A tryptophan lies on one of the strands of our target, a Nudix hydrolase domain-containing protein from unclassified Chloroflexota, offering a binder its broad, flat ring. Nearby are other aromatic side chains and a loop with two consecutive valines. Every structure and binding outcome we will see comes from computer prediction, with nothing measured.

Here is the target: MSIEPTKDLPVSQGSRRPAAVLMLVRHLGPAREPHLVFMRRSEKVHTHKGQISFPGGGFKPEDGTLDVTALRETFEEVGIPPERIRVLGPLPAVDTVVSNFLITPFVGVPVDPTASIEYIPDGFEVAEILEIPLRGLLDPANHRYEEWVMQGHPRRVVFYQFQQVVIWGATAFILTNFIKQINQGKWNMLFS

And here is our starting minibinder: MSALERIRLNVQFDIMLGEADMDIVRRYIRREAKENGISKKKTEALVAEQQPFFDAFMKFVASQ

Backbone model:
């Protein structure tokens, strides 16, 4: 049994602040294998120190739509211009009731898969950009489950480990949803 | 389920998602408890309960 937020949990009366992240998939190396782009948060920030996350952030009215939010935040944090990314579609949103965000992940690919991409990390909040093979994230040997008891009920918390990188929290939750969809035969265009 | 149980589940879930620190947790609990008519005694007991959970989970995460 894996830990998942339940959709039947009561939600507070306040509206959620919309947010978006971008799951950018690049085909890299001699075999042109799909890699998923992450960033590592700086150790010097107050929240999320050293955590692995997708580029993203909160909605601004000038964005108009959440896919634009994902693209704008990706440009701000990792330096890729929005016109160089094609958004393929969203994943299910993650509701963070206590921190008051509704996070919509979007899957994207470069418009030109053969063009080089030069990352320009935001020097204040982003320590590095990581490109992790999707095959490695799909491999069950890299999945680690730990049971935590909530009100007498065991819940599994998932960690993804690839080499020295550990992915947990909301990022791991989003990744679990992505992997589940891939295993159901969705996103096949990423594996040509 | 009771409002108290719902508030606890929301808090612990966001902690495990890495989306809430204890300042956010305390503010959320106190606001929601007041809106739901929960006594100050029960509210502060719930707040106190979350600190050991948060500390244990974050220590576990740090060991990975």
């Amino acid at each position: 049994m894996s830990i998942e937020p339940t959709k039947d949990l009561p939600v507070s009366q306040g509206s959620r602040r919309p947010a978006a992240v971008l799951m950018l998939v690049r085909h890299l190396g001699p075999a042109r294998e799909p890699h998923l782009v992450f960033m590592r948060r700086s150790e010097k920030v107050h929240t999320h120190k050293g955590q692995i996350s997708f580029p993203g952030g909160g909605f601004k009215p000038e964005d108009g739509t959440l896919d634009v939010t994902a693209l704008r935040e990706t440009f701000e944090e990792v330096g890729i211009p929005p016109e160089r990314i094609r958004v393929l579609g969203p994943l299910p949103a993650v509701d963070t009731v206590v921190s008051n965000f509704l996070i919509t992940p979007f899957v994207g690919v470069p418009v030109d898969p053969t063009a080089s991409i030069e990352y320009i990390p935001d020097g204040f909040e982003v320590a590095e950009i990581l490109e992790i093979p999707l095959r490695g994230l799909l491999d069950p040997a890299n999945h680690r489950y730990e049971e935590w008891v909530m009100q007498g009920h065991p819940r599994r918390v998932v960690f993804y480990q690839f080499q020295q990188v550990v992915i947990w929290g909301a990022t791991a939750f989003i990744l679990t949803n992505f992997i589940k969809q891939i295993n159901q035969g969705k996103w096949n265009m990423l594996f040509s | 389920m009771s409002a108290l149980e719902r508030i606890r589940l929301n808090v612990q879930f966001d902690i495990m998602l890495g989306e809430a620190d204890m300042d956010i947790v305390r503010r959320y609990i106190r606001r929601e408890a007041k809106e739901n008519g929960i006594s100050k005694k029960k509210t502060e007991a719930l707040v106190a309960e979350q600190q050991p959970f948060f500390d244990a989970f974050m220590k576990f995460v740090a060991s990975q």

The binder has three helices. The first runs past the target's Val97, Val98 and Met150, and the third lies against the target's Trp148, Phe159 and Trp168. Each round makes replacements in the incumbent, the best design so far, and is compared with it.

We begin with F13Y and G18L, and the variant comes out far behind in the prediction. The binder's Tyr13 gains a hydrogen bond to the backbone of target Asp95. Leu18, in the loop after the first helix, keeps glycine's backbone bond to target His48 and reaches Gln51 and Trp168. But binder Phe57 and Met58 both lose Trp168, so the leucine may be crowding them out, though the tyrosine could share the blame.

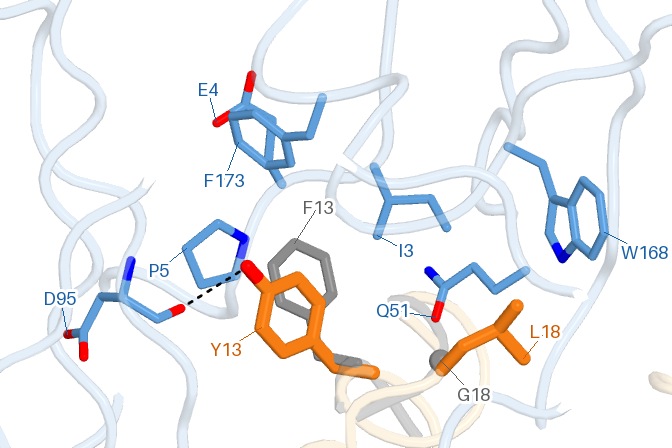
F13Y and G18L near target Ile3, Gln51, Asp95 and Trp168, with old side chains gray, new ones orange and target residues blue. Throughout, dashed lines are the polar contacts of just the one model drawn; the text follows the consensus of the predictions, so the two can differ.

Round two brings R8Y, E32K, F60T and Q64E, and the prediction stays about level. Binder position 8 still touches target Gln151, and position 32 remains off the interface. In the third helix, Thr60 keeps target Glu146 and Trp148, giving up Phe159 but adding a backbone hydrogen bond to Arg144. The binder's terminal Glu64 loses the contacts glutamine had.

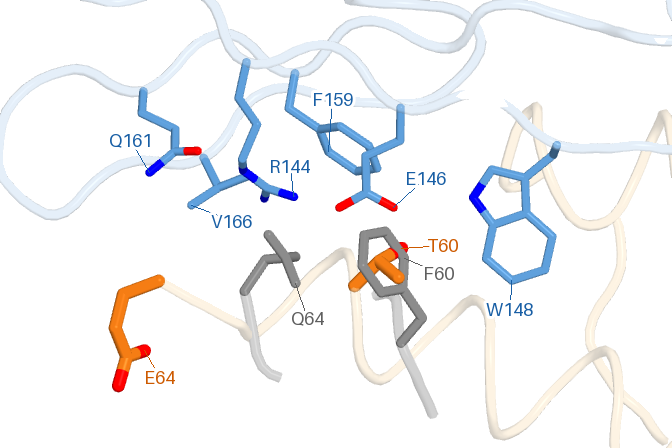
F60T and Q64E beside target Arg144, Glu146, Trp148 and Phe159.

Next come Y28W and F57W, with no real predicted change. The binder's Trp28, in the second helix, covers the same target valines as tyrosine did. Its Trp57 stays against target Trp148 and Trp168, exchanging Val157 for Phe159. Larger rings seem to fit without adding much.

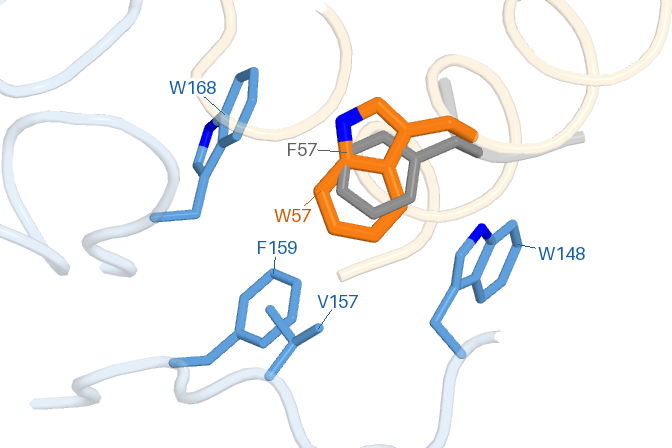
F57W among target Trp148, Val157, Phe159 and Trp168.

Round four combines V11W, Q12Y, F60G and V61K, for a large predicted loss. The variant cannot be placed on the target with confidence, so we can only reason from the old contacts. Binder Phe60 and Val61 cover the target's aromatic patch; glycine removes a side chain and tends to weaken a helix, while lysine brings charge to a greasy surface. The bulky newcomers in the first helix may also contribute.

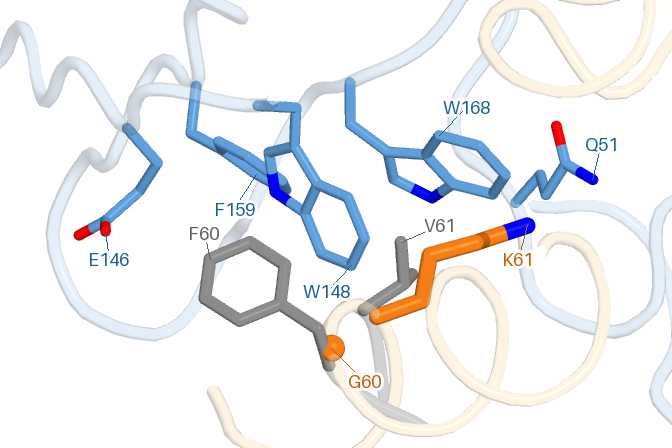
V61K and F60G, with the variant laid onto the earlier design's pose, near target Trp148, Phe159 and Trp168.

With R8K, I24Q, V25L and F57M, the design falls behind in the prediction. Binder Lys8 keeps target Gln151, and Leu25 picks up target Val98 as Gln24 largely lets go of it. Binder Met57 retains only Trp148 of the target, losing Val157 and Trp168. A flexible chain may span this patch less well than a ring, although the replacement is not tested alone.

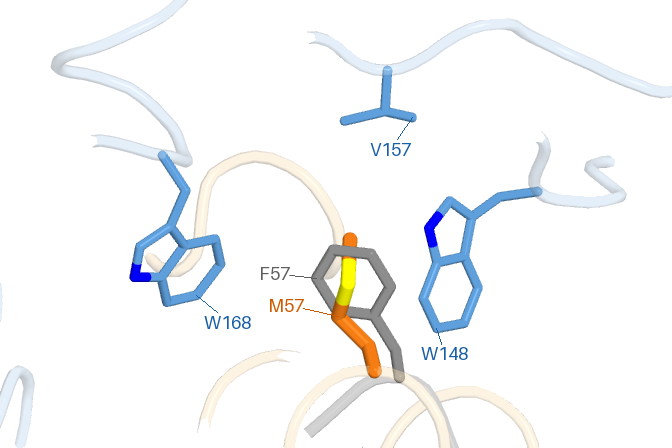
F57M with target Trp148, Val157 and Trp168.

L9Q and Q64Y follow, and the prediction is a draw. The binder's Gln9 trades nonpolar contact with target Leu9 and Met150 for a hydrogen bond to Arg155. Its Tyr64 lies against target Arg144, Phe159 and Val166 and bonds to Glu146. Meanwhile, the first helix loses target Ile3, perhaps offsetting these additions.

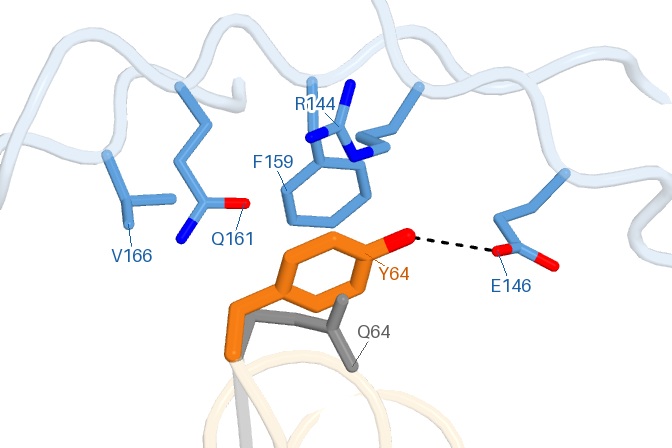
Q64Y beside target Arg144, Glu146, Phe159 and Val166.

Round seven makes E19Q and F60M, and it comes out ahead in the prediction. Both binder residues keep their partners on the target: Thr96 and Ala170 for Gln19, and Glu146, Trp148 and Phe159 for Met60. Binder Gln64 gains a hydrogen bond to target Glu146. Removing a charge beside uncharged residues could help, as could methionine's pliability, but the contacts do not settle it. We carry both replacements forward.

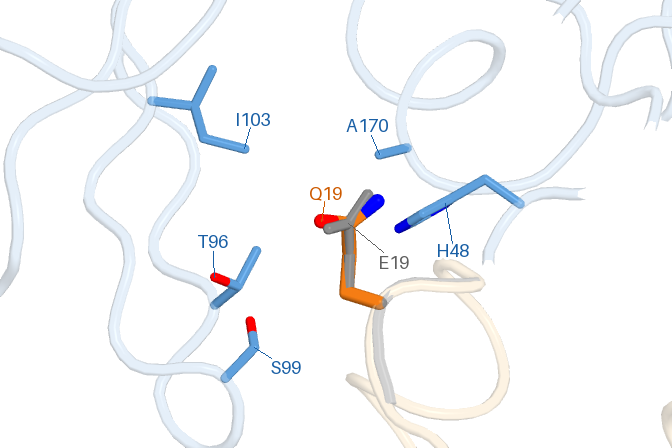
E19Q near target His48, Thr96 and Ala170.

On this new incumbent, L9E and F13V leave the prediction essentially unchanged. The binder's Glu9 forms a salt bridge with target Arg155, a natural pairing of opposite charges. Its smaller Val13 touches target Pro10 and Met150, where the phenylalanine had been resting on Phe173. At the far end, binder Gln64 loses its bond to target Arg144.

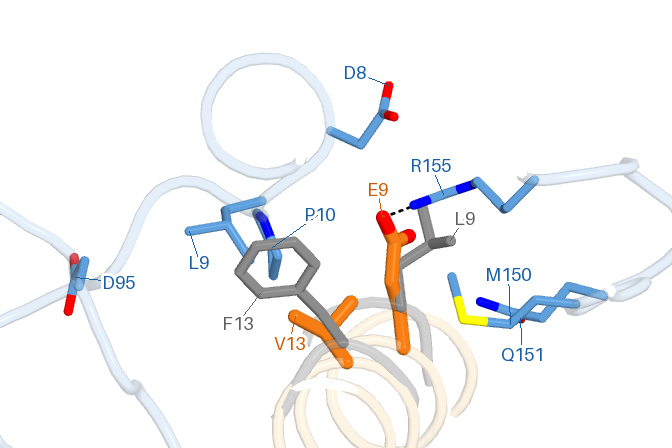
F13V and L9E near target Pro10, Met150 and Arg155.

Round nine tries D14H, Q19N, V25H and M58G, and the predicted loss is large. The incumbent's Asp14 hydrogen-bonds to the backbone of target Val98 and Ser99 and to the serine's side chain. A carboxylate is well suited to gathering such donors, and His14 keeps none of those bonds. Binder Asn19 also loses target Thr96 and Ala170, Gly58 loses Trp168, and His25 merely grazes Val98, so several causes are plausible.

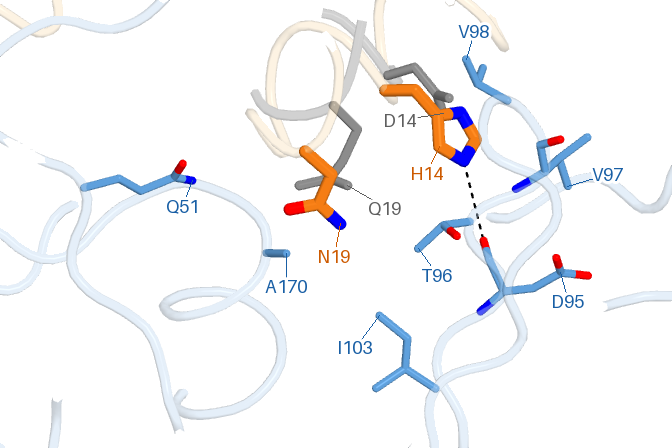
D14H and Q19N near target Thr96, Val97, Val98 and Ala170.

R8H and N10L produce neither a predicted gain nor a loss. Binder His8 adds a hydrogen bond to target Gln151, which arginine only leaned on, and Leu10 adds target Pro10 while keeping Val97. Extra contacts along this part of the first helix appear to count for little.

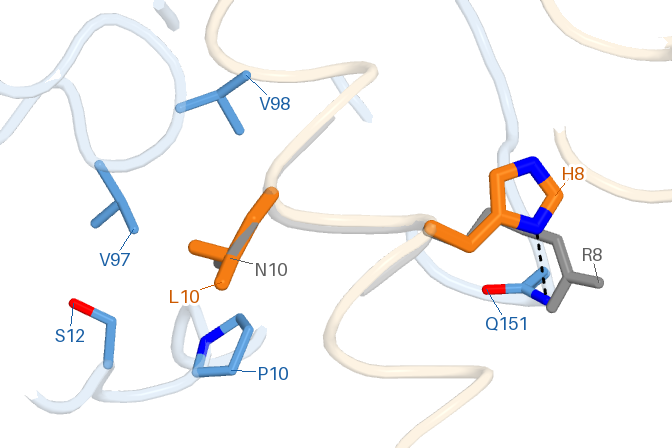
N10L and R8H with target Pro10, Val97 and Gln151.

Round eleven takes L9E and F13V together with A20V and P52V, and the result is a predicted gain. Binder Glu9 again pairs with target Arg155, while Val13 hardly meets the target. Since those two made no difference in round eight, the other pair probably tips the balance. Binder Val20 settles against target Val98 and Ser99, where alanine only brushed Val98. Binder Val52 has no lasting contact, but removing a proline may steady the third helix. We cannot separate these effects, and all four replacements enter the incumbent.

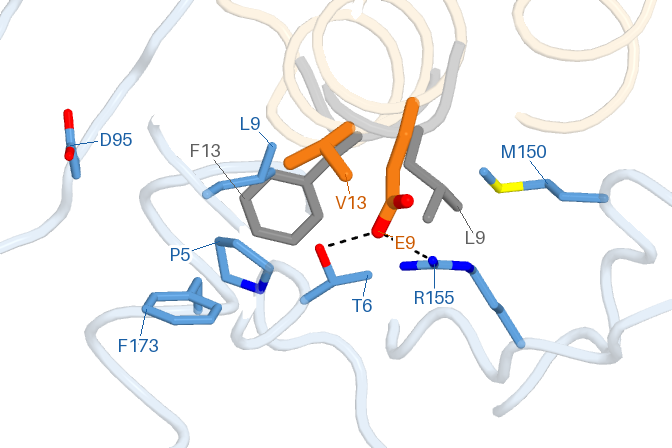
F13V and L9E near target Leu9, Met150, Arg155 and Phe173.

Now E9Y and A56L, which tie with the incumbent in the prediction. Binder Tyr9 exchanges the salt bridge for contact with target Met150 and Gln151. Binder Leu56, despite its size, engages target Trp148 less than alanine did.

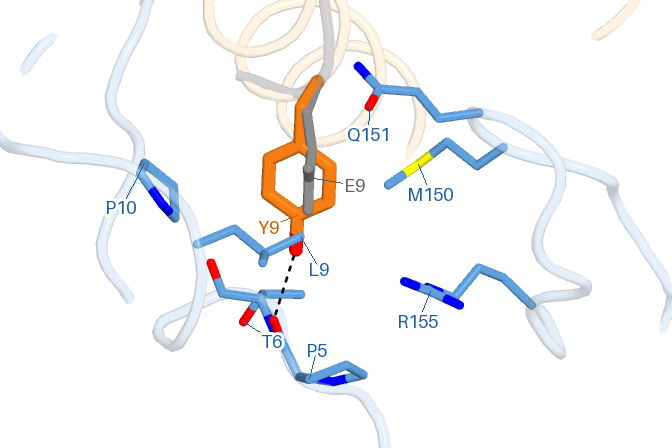
E9Y beside target Met150, Gln151 and Arg155.

Q12G and D14Y put the design behind in the prediction. Binder Gly12 nearly loses target Met150. Tyr14 rests on target Val98 and Ser99, but the aspartate's hydrogen bonds to that loop vanish, and binder Val20 loses Val98. As with histidine, a ring seems a poor substitute for the carboxylate, though a glycine in the helix may cost something too.

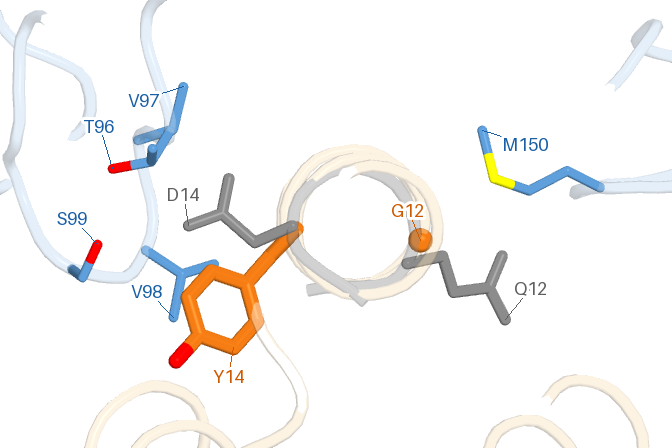
D14Y and Q12G near target Thr96 through Ser99 and Met150.

Round fourteen, D21E and F57Y, is about even in the prediction. Binder position 21 only skims target Thr47 with either acid. Binder Tyr57 drops target Val157 but keeps Trp148 and Trp168, as tryptophan did and methionine did not.

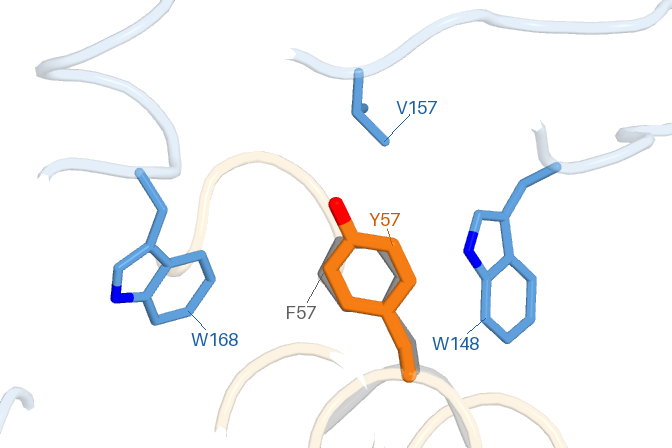
F57Y with target Trp148, Val157 and Trp168.

For E9Y with E49Q, the prediction holds steady. Binder Tyr9 lies on target Met150, and position 49 stays clear of the target. Once more the salt bridge to target Arg155 goes without an evident penalty, suggesting that it is optional.

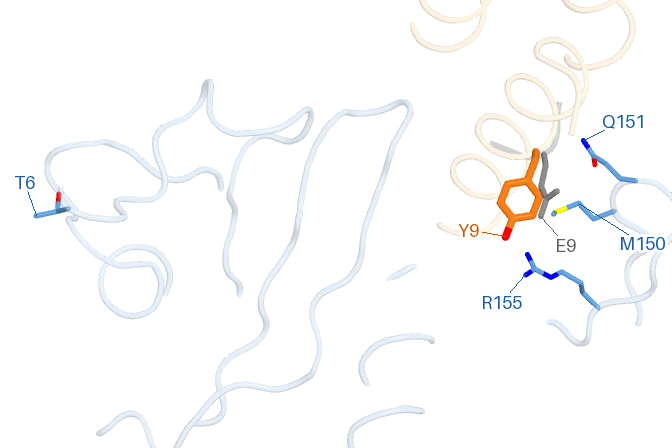
E9Y near target Met150, Gln151 and Arg155.

N10D and K41E also make no appreciable predicted difference. Binder Asp10 touches target Val97 as asparagine did, and position 41 has no persistent contact with either charge.

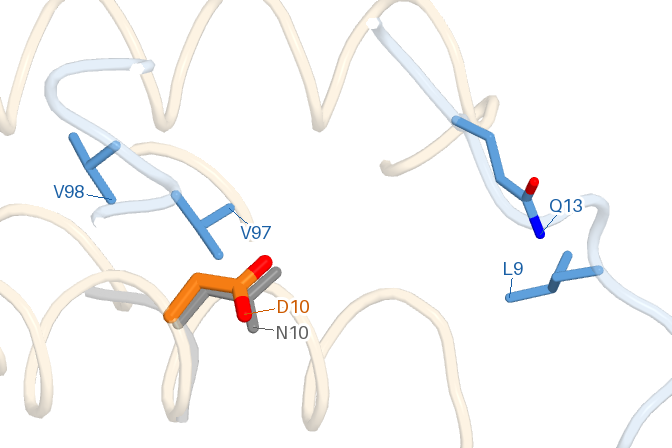
N10D beside target Val97 and Val98.

Round seventeen pairs E9L with M60P, and it comes out well behind in the prediction. Binder Leu9 swaps the salt bridge for contact with target Gln151. Pro60 loses target Trp148 and Phe159 and scarcely reaches Glu146, while binder Phe57 loses Val157 and Gln64 its bond to Glu146. Position 9 has been tolerant and began as leucine, so the likelier cause is proline distorting the third helix.

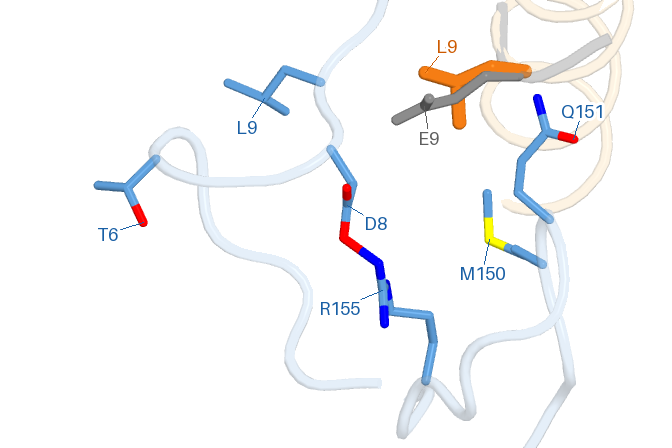
E9L near target Met150, Gln151 and Arg155.

The best design is therefore the one from round eleven, far ahead of the start in the prediction and with a confidently modelled interface. It carries L9E, F13V, E19Q, A20V, P52V and F60M.

Its sequence is: MSALERIRENVQVDIMLGQVDMDIVRRYIRREAKENGISKKKTEALVAEQQVFFDAFMKMVASQ

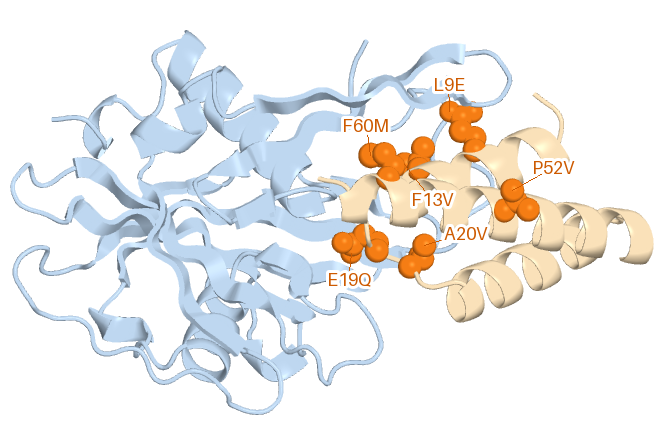
The whole final complex, with the target pale blue, the binder pale orange and side chains that differ from the start as orange spheres.

So what does this target want? At its loop from Val97 to Ser99, the predictions favor an aspartate at binder position 14 to accept hydrogen bonds, with a modest nonpolar side chain such as Val20 alongside. Binder Leu17 and Gly18 contribute backbone bonds to target Ala170, His48 and Gln51, and the favored design has a neutral glutamine at 19.

Across the target's Trp148, Phe159 and Trp168, the predictions favor an unbroken third helix, with an aromatic ring at binder position 57 and nonpolar side chains at 58, 60 and 61, though threonine is tolerated at 60. Binder positions 8, 9, 10 and 64 accept varied chemistry, and new polar contacts there bring no clear predicted gain by themselves.

Because replacements come in groups, the warnings are inferences. The predictions argue against a ring at binder position 14, bulk at 18, a positive charge at 61, and glycine or proline where the third helix meets the target's aromatic patch.